Biochemist: Which surface of L-rhamnose mutarotase from Eubacteriales does this nanobody cover?

The target: MEKRVWTGKILPGKLEEYIRTHQQIWPEMTEALNTQGIHNYTIWNNNDTVIGYYECESLQYADKVKQESEICKRWAELMGGIMVLDAEPETNEIKSYQQIFGHK

The starting binder: QVQLVESGGGLVQAGGSLRLSCAASGITFSIQQMGWYRQAPGKERELVAGIVVSDDSTYYADSVKGRFTISRDNAKNTVYLQMNSLKPEDTAVYYCAAFVWSSFARFYWGQGTQVTVSS

Predicted structure:
Amino acid sequence: MEKRVWTGKILPGKLEEYIRTHQQIWPEMTEALNTQGIHNYTIWNNNDTVIGYYECESLQYADKVKQESEICKRWAELMGGIMVLDAEPETNEIKSYQQIFGHK
Amino acid sequence: QVQLVESGGGLVQAGGSLRLSCAASGITFSIQQMGWYRQAPGKERELVAGIVVSDDSTYYADSVKGRFTISRDNAKNTVYLQMNSLKPEDTAVYYCAAFVWSSFARFYWGQGTQVTVSS
Repeated sequence: MEKRVWTGKILPGKLEEYIRTHQQIWPEMTEALNTQGIHNYTIWNNNDTVIGYYECESLQYADKVKQESEICKRWAELMGGIMVLDAEPETNEIKSYQQIFGHK
Repeated sequence: QVQLVESGGGLVQAGGSLRLSCAASGITFSIQQMGWYRQAPGKERELVAGIVVSDDSTYYADSVKGRFTISRDNAKNTVYLQMNSLKPEDTAVYYCAAFVWSSFARFYWGQGTQVTVSS
């Protein structure tokens, strides 16, 4: 079982839209998450900060499916007007996180 | 391939102003946001300001609100950062950034321009 954490910031005035789009998630997006093998996906918000966490069988497989998904591309385009992911300094990548503890 | 070129940095006295420019070229896909980050010696690169390309909405770090203004020109390939009421703590290398999110989120960076604010 593999895990991912991501963080970002909601753009000013976009919090209500961010929440609504997730509470009324596209059925096709739910299908895309299932095809990626993603489960236990939670997103948390305080002020403009958002933190996402999910689990899957394989991050490599999930990312490959996501790369090939037209629905995931359309979702990313929608999110690009609402929030920005935190950048990893000095690279072209988003900020990544290491798991340092777990308790079943 | 996307190239971002910053200009407009330099030395200025506290209370002064500078205008940074960033020209983007080699665009073969939609950039969703453009912005400015800065990095002072010994510190992490931090967001300064950004602009959403589709609707020109803007956002700022708390430390620069009311002093800095981000904008785009009509060509859509150039962003500006107007920096007013500069303080010594604004001293940093300023990087232009483009945020692209299609399959994966990617950031494209310029090489940076030095801004030095003397007291």

Structural biologist: A helical face including target Q67, A76 and M79, the hydrophobic strand from M83 to L85, and loops around L11 and N92. The binder's CDR3 supplies most of the contact. Numbering is sequential along each chain, without an antibody scheme. All structures and outcomes here are computed predictions, plausible but unverified by measurement.

Biochemist: The starting binder is our template. Would S102W, in CDR3, make it better or worse at binding?

Structural biologist: Worse, by prediction. Serine grazes target C72, K73 and A76, while tryptophan only brushes Q67. The large ring apparently finds no seat in this setting.

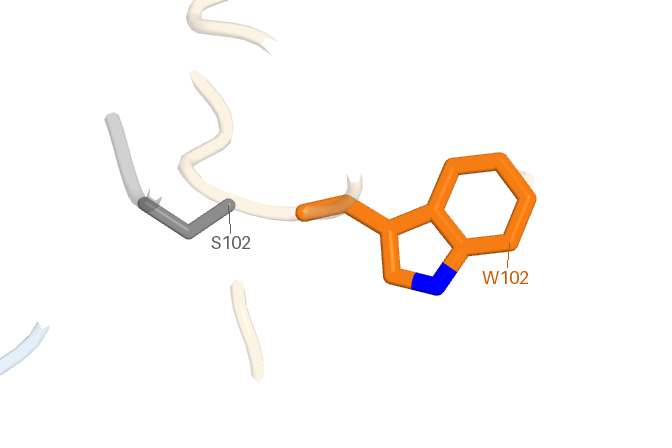
S102W with the old binder overlaid on the new pose and no target residue near enough to draw; close-ups show old side chains gray, new ones orange and target residues blue. Only one of the repeated predictions is pictured each time, with dashes for its possible hydrogen bonds; a bond that most other predictions lack is treated as absent in the text.

Biochemist: Does W101F, next door, improve affinity?

Structural biologist: No, predicted affinity drops. Tryptophan spans target A76, M79, M83 and L85, whereas phenylalanine keeps only A76, probably leaving this hydrophobic patch underfilled.

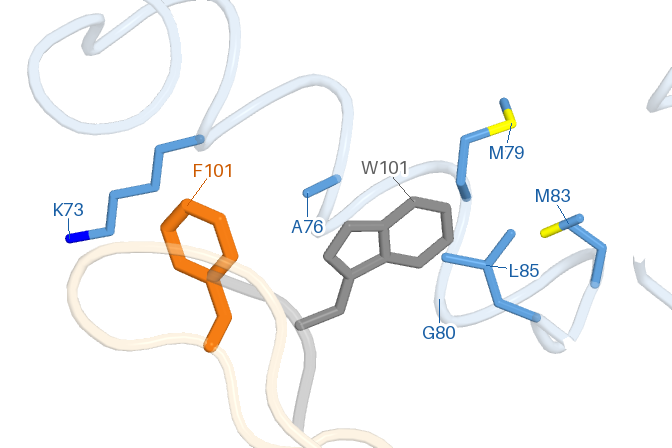
W101F beside target A76, M79, M83 and L85.

Biochemist: Does Q32N/F104M/F107W bind less well than the template?

Structural biologist: No, it is predicted to bind better, and becomes the template. In CDR1, N32 settles against target G80, which glutamine only skimmed. M104 keeps target Q67 but gives up D63. W107 loses D86 and I94, retains V84, A87 and the backbone pairing with N92, and adds a hydrogen bond to the L85 backbone, something phenylalanine's ring cannot donate. Binder Q33, L47 and V52 also gain target L11, P12 and G81 respectively, while binder W109 leaves A87. No edit can be credited alone.

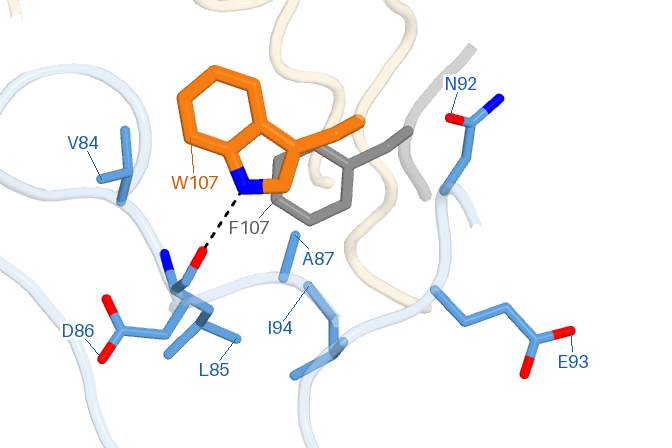
F107W among target V84, L85, A87 and N92.

Biochemist: How does W101Y/M104F/W107F compare with this template?

Structural biologist: It falls far short in predicted affinity. Y101 keeps tryptophan's partners and adds target G80, and F104 still meets Q67. But F107 loses V84 and the L85 hydrogen bond, and binder Q33 and L47 leave target L11 and P12. That suggests the tryptophan at 107 matters, though a buried tyrosine hydroxyl could also be costly.

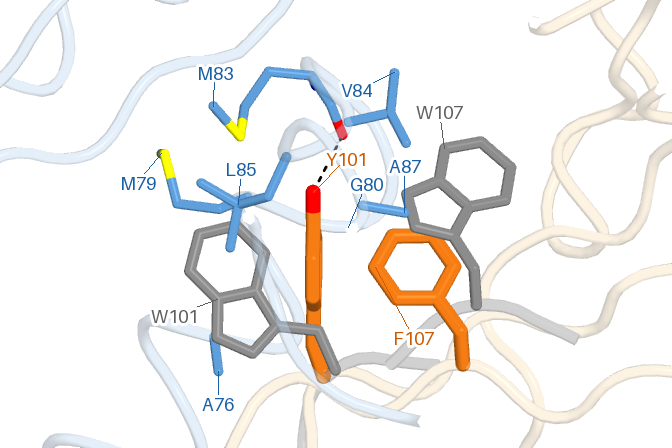
W101Y and W107F with target A76, M79, V84, L85 and A87.

Biochemist: Does F99I/W101L/R106Y, all in CDR3, reduce affinity?

Structural biologist: Yes, predicted affinity decreases sharply, and the binder shifts. I99 abandons target V84 and L85, just brushing N92. L101 trades the hydrophobic patch for a backbone hydrogen bond to L85. Y106 meets K73 in place of arginine's contact with N92 and salt bridge to E93. The L11 and P12 contacts of binder Q33 and L47 go too. Smaller side chains and the lost charge may both contribute.

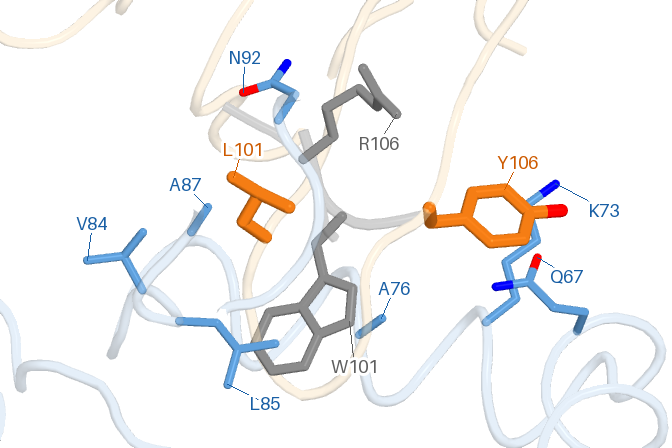
W101L and R106Y near target K73, A76, L85 and N92.

Biochemist: What should S103Q do to complex formation?

Structural biologist: It is predicted to disfavour it. Serine sits against target Q67, while glutamine finds no lasting partner. The longer side chain probably fits this turn of CDR3 poorly.

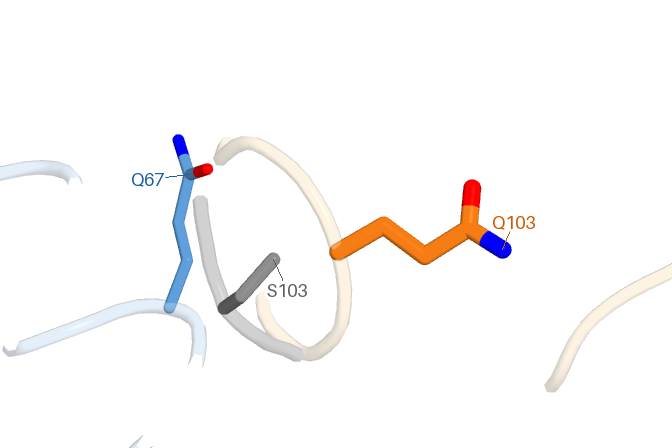
S103Q beside target Q67.

Biochemist: Hypothetically, would F99Q/A105L/R106T leave the nanobody a worse partner for the target, or a better one?

Structural biologist: Far worse, in the prediction. The binder cannot be placed reliably, so the new contacts are unknown. The edits put a polar group where F99 covers target V84 and L85, add bulk where A105 meets I94, and remove the charge that pairs with E93.

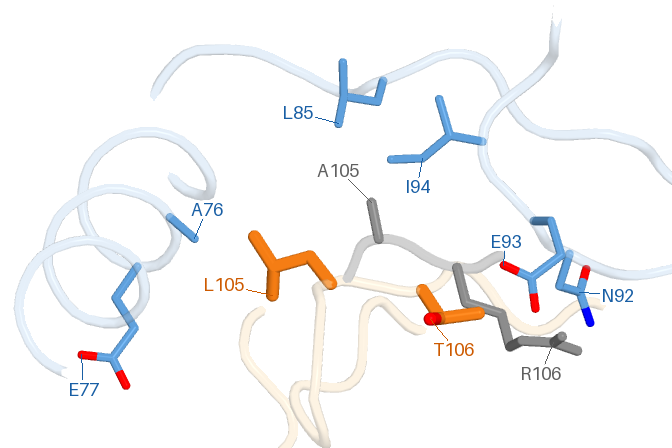
R106T and A105L near target L85, N92, E93 and I94.

Biochemist: Does Y59A/F99I/W107G improve affinity?

Structural biologist: No, predicted affinity drops steeply, with no dependable binding geometry. The lost rings are those of Y59 in CDR2, which lies on target L11 and P12, and of F99 and W107, which cover the strand around V84. Smaller replacements probably leave too much nonpolar surface uncovered.

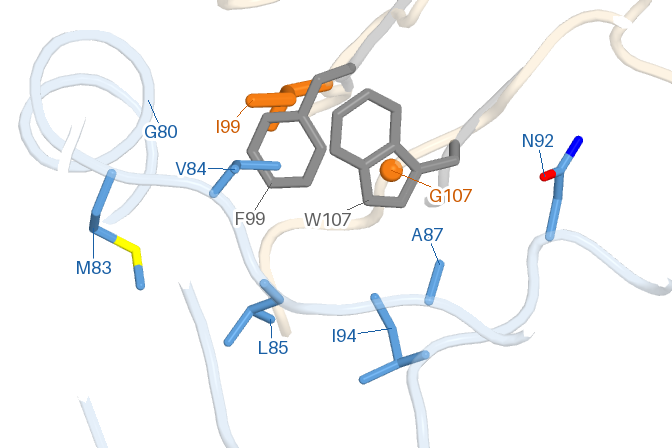
W107G and F99I with target V84, L85, A87 and N92.

Biochemist: Does Y59W/F99G/Y108I bind less well than the template?

Structural biologist: Yes, much less well by prediction, and its placement is uncertain. Position 59 stays aromatic, but glycine at 99 has no side chain to cover target V84 and L85. Y108, in CDR3, only grazes target N92 in the template. I suspect F99G, without being able to separate the edits.

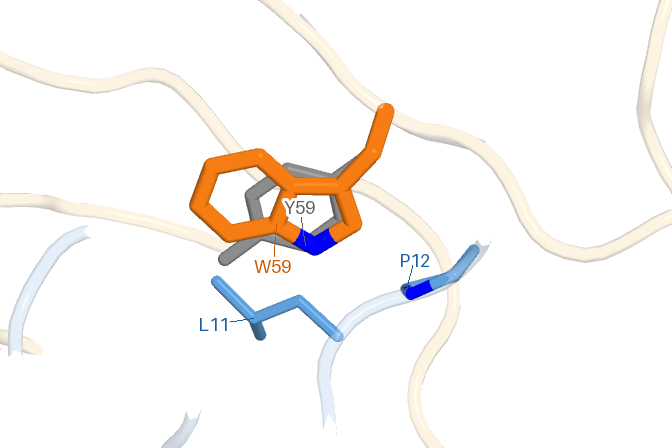
Y59W beside target L11 and P12.

Biochemist: How does A105S/R106I/Y108W compare?

Structural biologist: It falls far below the template in predicted binding, with no trustworthy complex to inspect. Serine brings a hydroxyl to where alanine meets the hydrophobic target I94, isoleucine cannot form arginine's salt bridge with E93, and 108 grows bulkier. Any of these might be responsible.

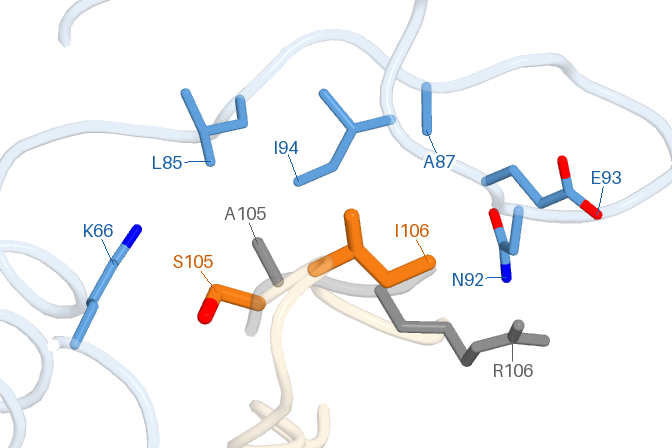
R106I and A105S near target N92, E93 and I94.

Biochemist: Does Y108D alone reduce affinity?

Structural biologist: Yes, computed affinity decreases greatly. Aspartate actually hydrogen-bonds to target N92, which tyrosine hardly reaches, while binder L47 loses target P12. Those contacts don't explain so large a fall. Perhaps the ring supports CDR3, or negative charge is unwelcome near target E93.

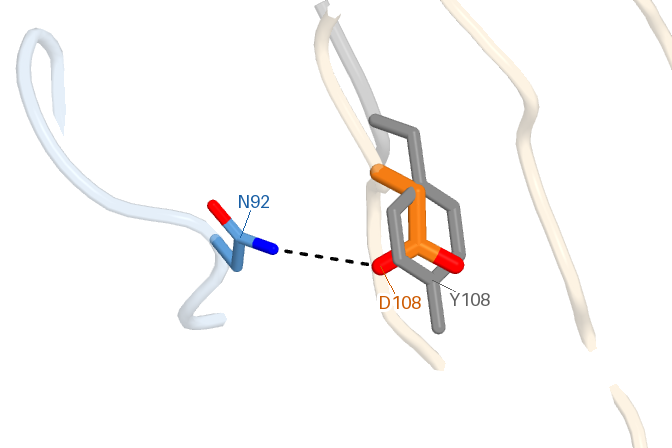
Y108D beside target N92.

Biochemist: What is the outcome of D56G/W101F/S102W for complex formation?

Structural biologist: It is predicted to be favoured, making this the new template. F101 covers target A76, M79, M83 and L85, as tryptophan did, plus G80. W102 now lies against K66, Q67, C72, K73 and A76, where serine had only a light touch, although binder S103 loses its hold on Q67. Position 56, in CDR2, makes no stable contact either way.

W101F and S102W each ranked worse alone in the starting binder. Perhaps the smaller ring at 101 lets the larger one at 102 settle on the helix and the lysines' nonpolar stems. D56G or the edits already carried forward could also be what makes the difference.

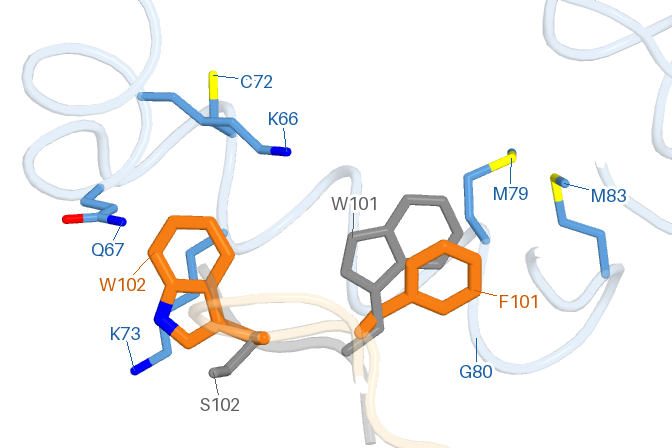
W101F and S102W against target K66, Q67, C72, K73, M79 and M83.

Biochemist: Would N32K/S103A/Y108R make this template better or worse?

Structural biologist: Far worse, as modelled, and no reliable arrangement emerges. Lysine may be too long where N32 nestles against target G80. S103 and Y108 only skim target Q67 and N92, but the earlier step with Y108D suggests that losing the tyrosine could matter anyway.

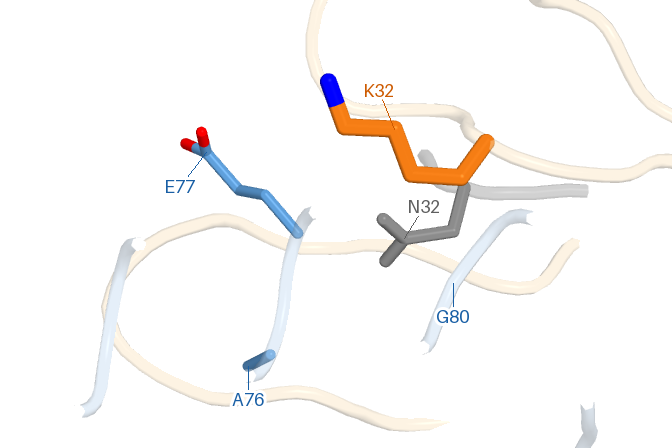
N32K near target A76, E77 and G80.

Biochemist: Does F99I/W102E/Y108V improve affinity?

Structural biologist: No, predicted affinity plunges, and the binder's position is unresolved. Glutamate might seem suited to target K66 and K73, but it lacks the broad face that W102 lays between them. Losing F99's cover of target V84 and L85, along with the ring at 108, confounds that reading.

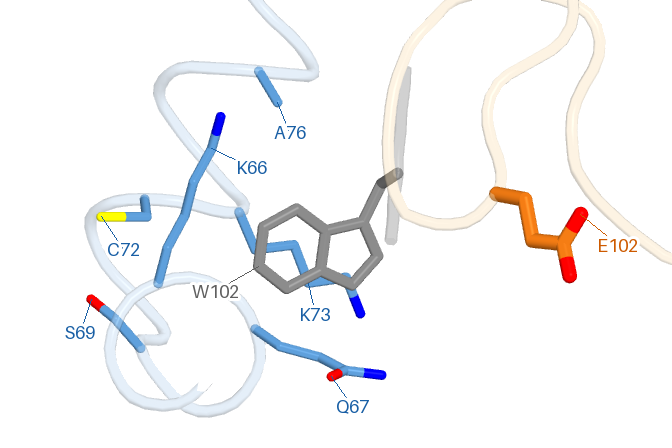
W102E among target K66, Q67, C72, K73 and A76.

Biochemist: Does Q33R/F101Y/W102I bind less well than the template?

Structural biologist: Yes, it is expected to bind far less well, with no convincing placement. In CDR1, Q33 touches target L11 and hydrogen-bonds to the G80 and M83 backbone, a fit that arginine may be too long to copy. Tyrosine adds a hydroxyl at the hydrophobic patch, and isoleucine offers the helix less surface than tryptophan.

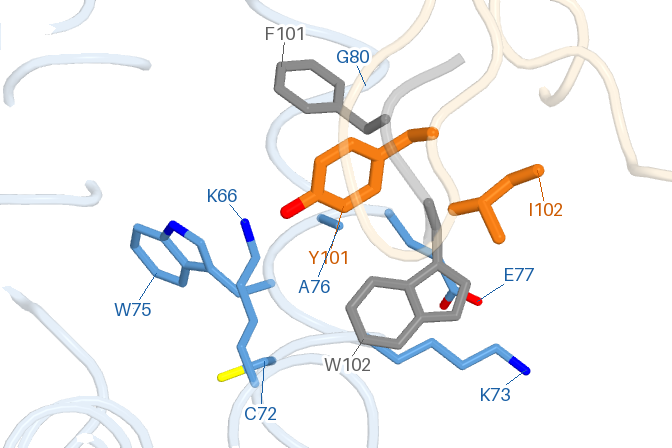
F101Y and W102I, overlaid on the earlier design's pose, near target K66, C72, K73, A76 and G80.

Biochemist: How does A105G compare with the template?

Structural biologist: It outperforms it in predicted affinity and is carried forward. Alanine rests on target I94, whereas glycine only brushes I94 and L85. The gains come next door: binder S103 makes a backbone hydrogen bond to target K66, and binder M104 reaches target D63. Glycine's backbone freedom probably lets the loop settle against the helix.

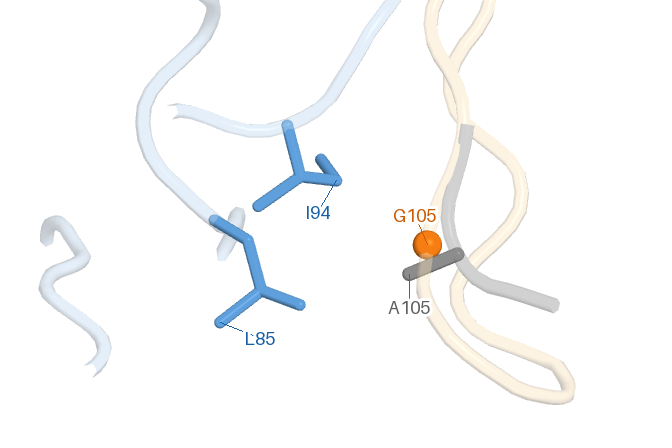
A105G beside target L85 and I94.

Biochemist: Does M104V reduce affinity?

Structural biologist: Yes, predicted affinity decreases. Methionine reaches target D63, while valine just grazes L85 and I94. Binder W102 also loses K66, and W107 fits less closely against N92. A short, branched side chain may lack the reach and disturb the loop.

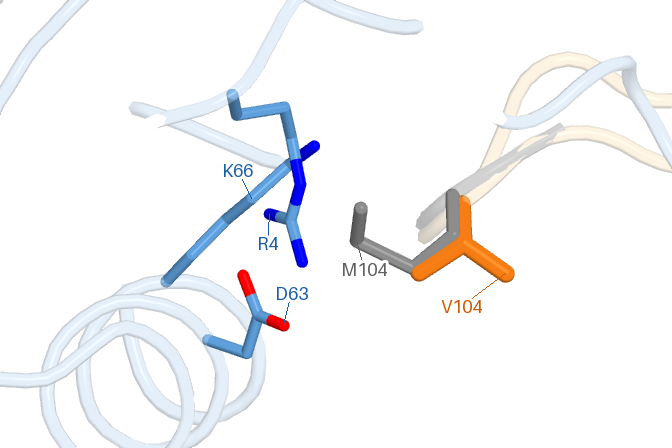
M104V with target R4, D63 and K66.

Biochemist: Which design comes out best overall?

Structural biologist: The template carrying Q32N/D56G/W101F/S102W/F104M/A105G/F107W. It is predicted to bind far better than the start, with a confidently modelled interface.

Its sequence: QVQLVESGGGLVQAGGSLRLSCAASGITFSINQMGWYRQAPGKERELVAGIVVSDGSTYYADSVKGRFTISRDNAKNTVYLQMNSLKPEDTAVYYCAAFVFWSMGRWYWGQGTQVTVSS

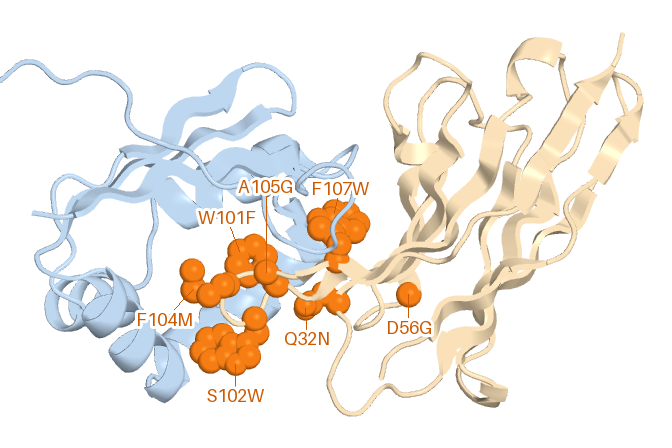
The final complex, with the target pale blue, the binder pale orange and side chains that differ from the start as orange spheres.

Biochemist: So what does this target want from a binder?

Structural biologist: The predictions favor aromatic cover of its nonpolar surfaces: binder F99 on target V84 and L85, F101 on the patch from A76 to M83, W102 along the helix from K66 to A76, and Y59 on L11 and P12. The rings at 101 and 102 seem to depend on their context and are best judged together.

Polar anchors complete the fit. Binder Q33 bonds to the target's G80 and M83 backbone, W107 to the L85 and N92 backbone, and R106 pairs with E93. The favored design also has a compact N32 against target G80, a small S103, a long M104 and a flexible G105.

The predictions argue against glutamine at 103, valine at 104 and aspartate at 108, where tyrosine is worth keeping despite its slight contact. Replacing F99 or R106 also looks risky, although those edits always come in combination with others.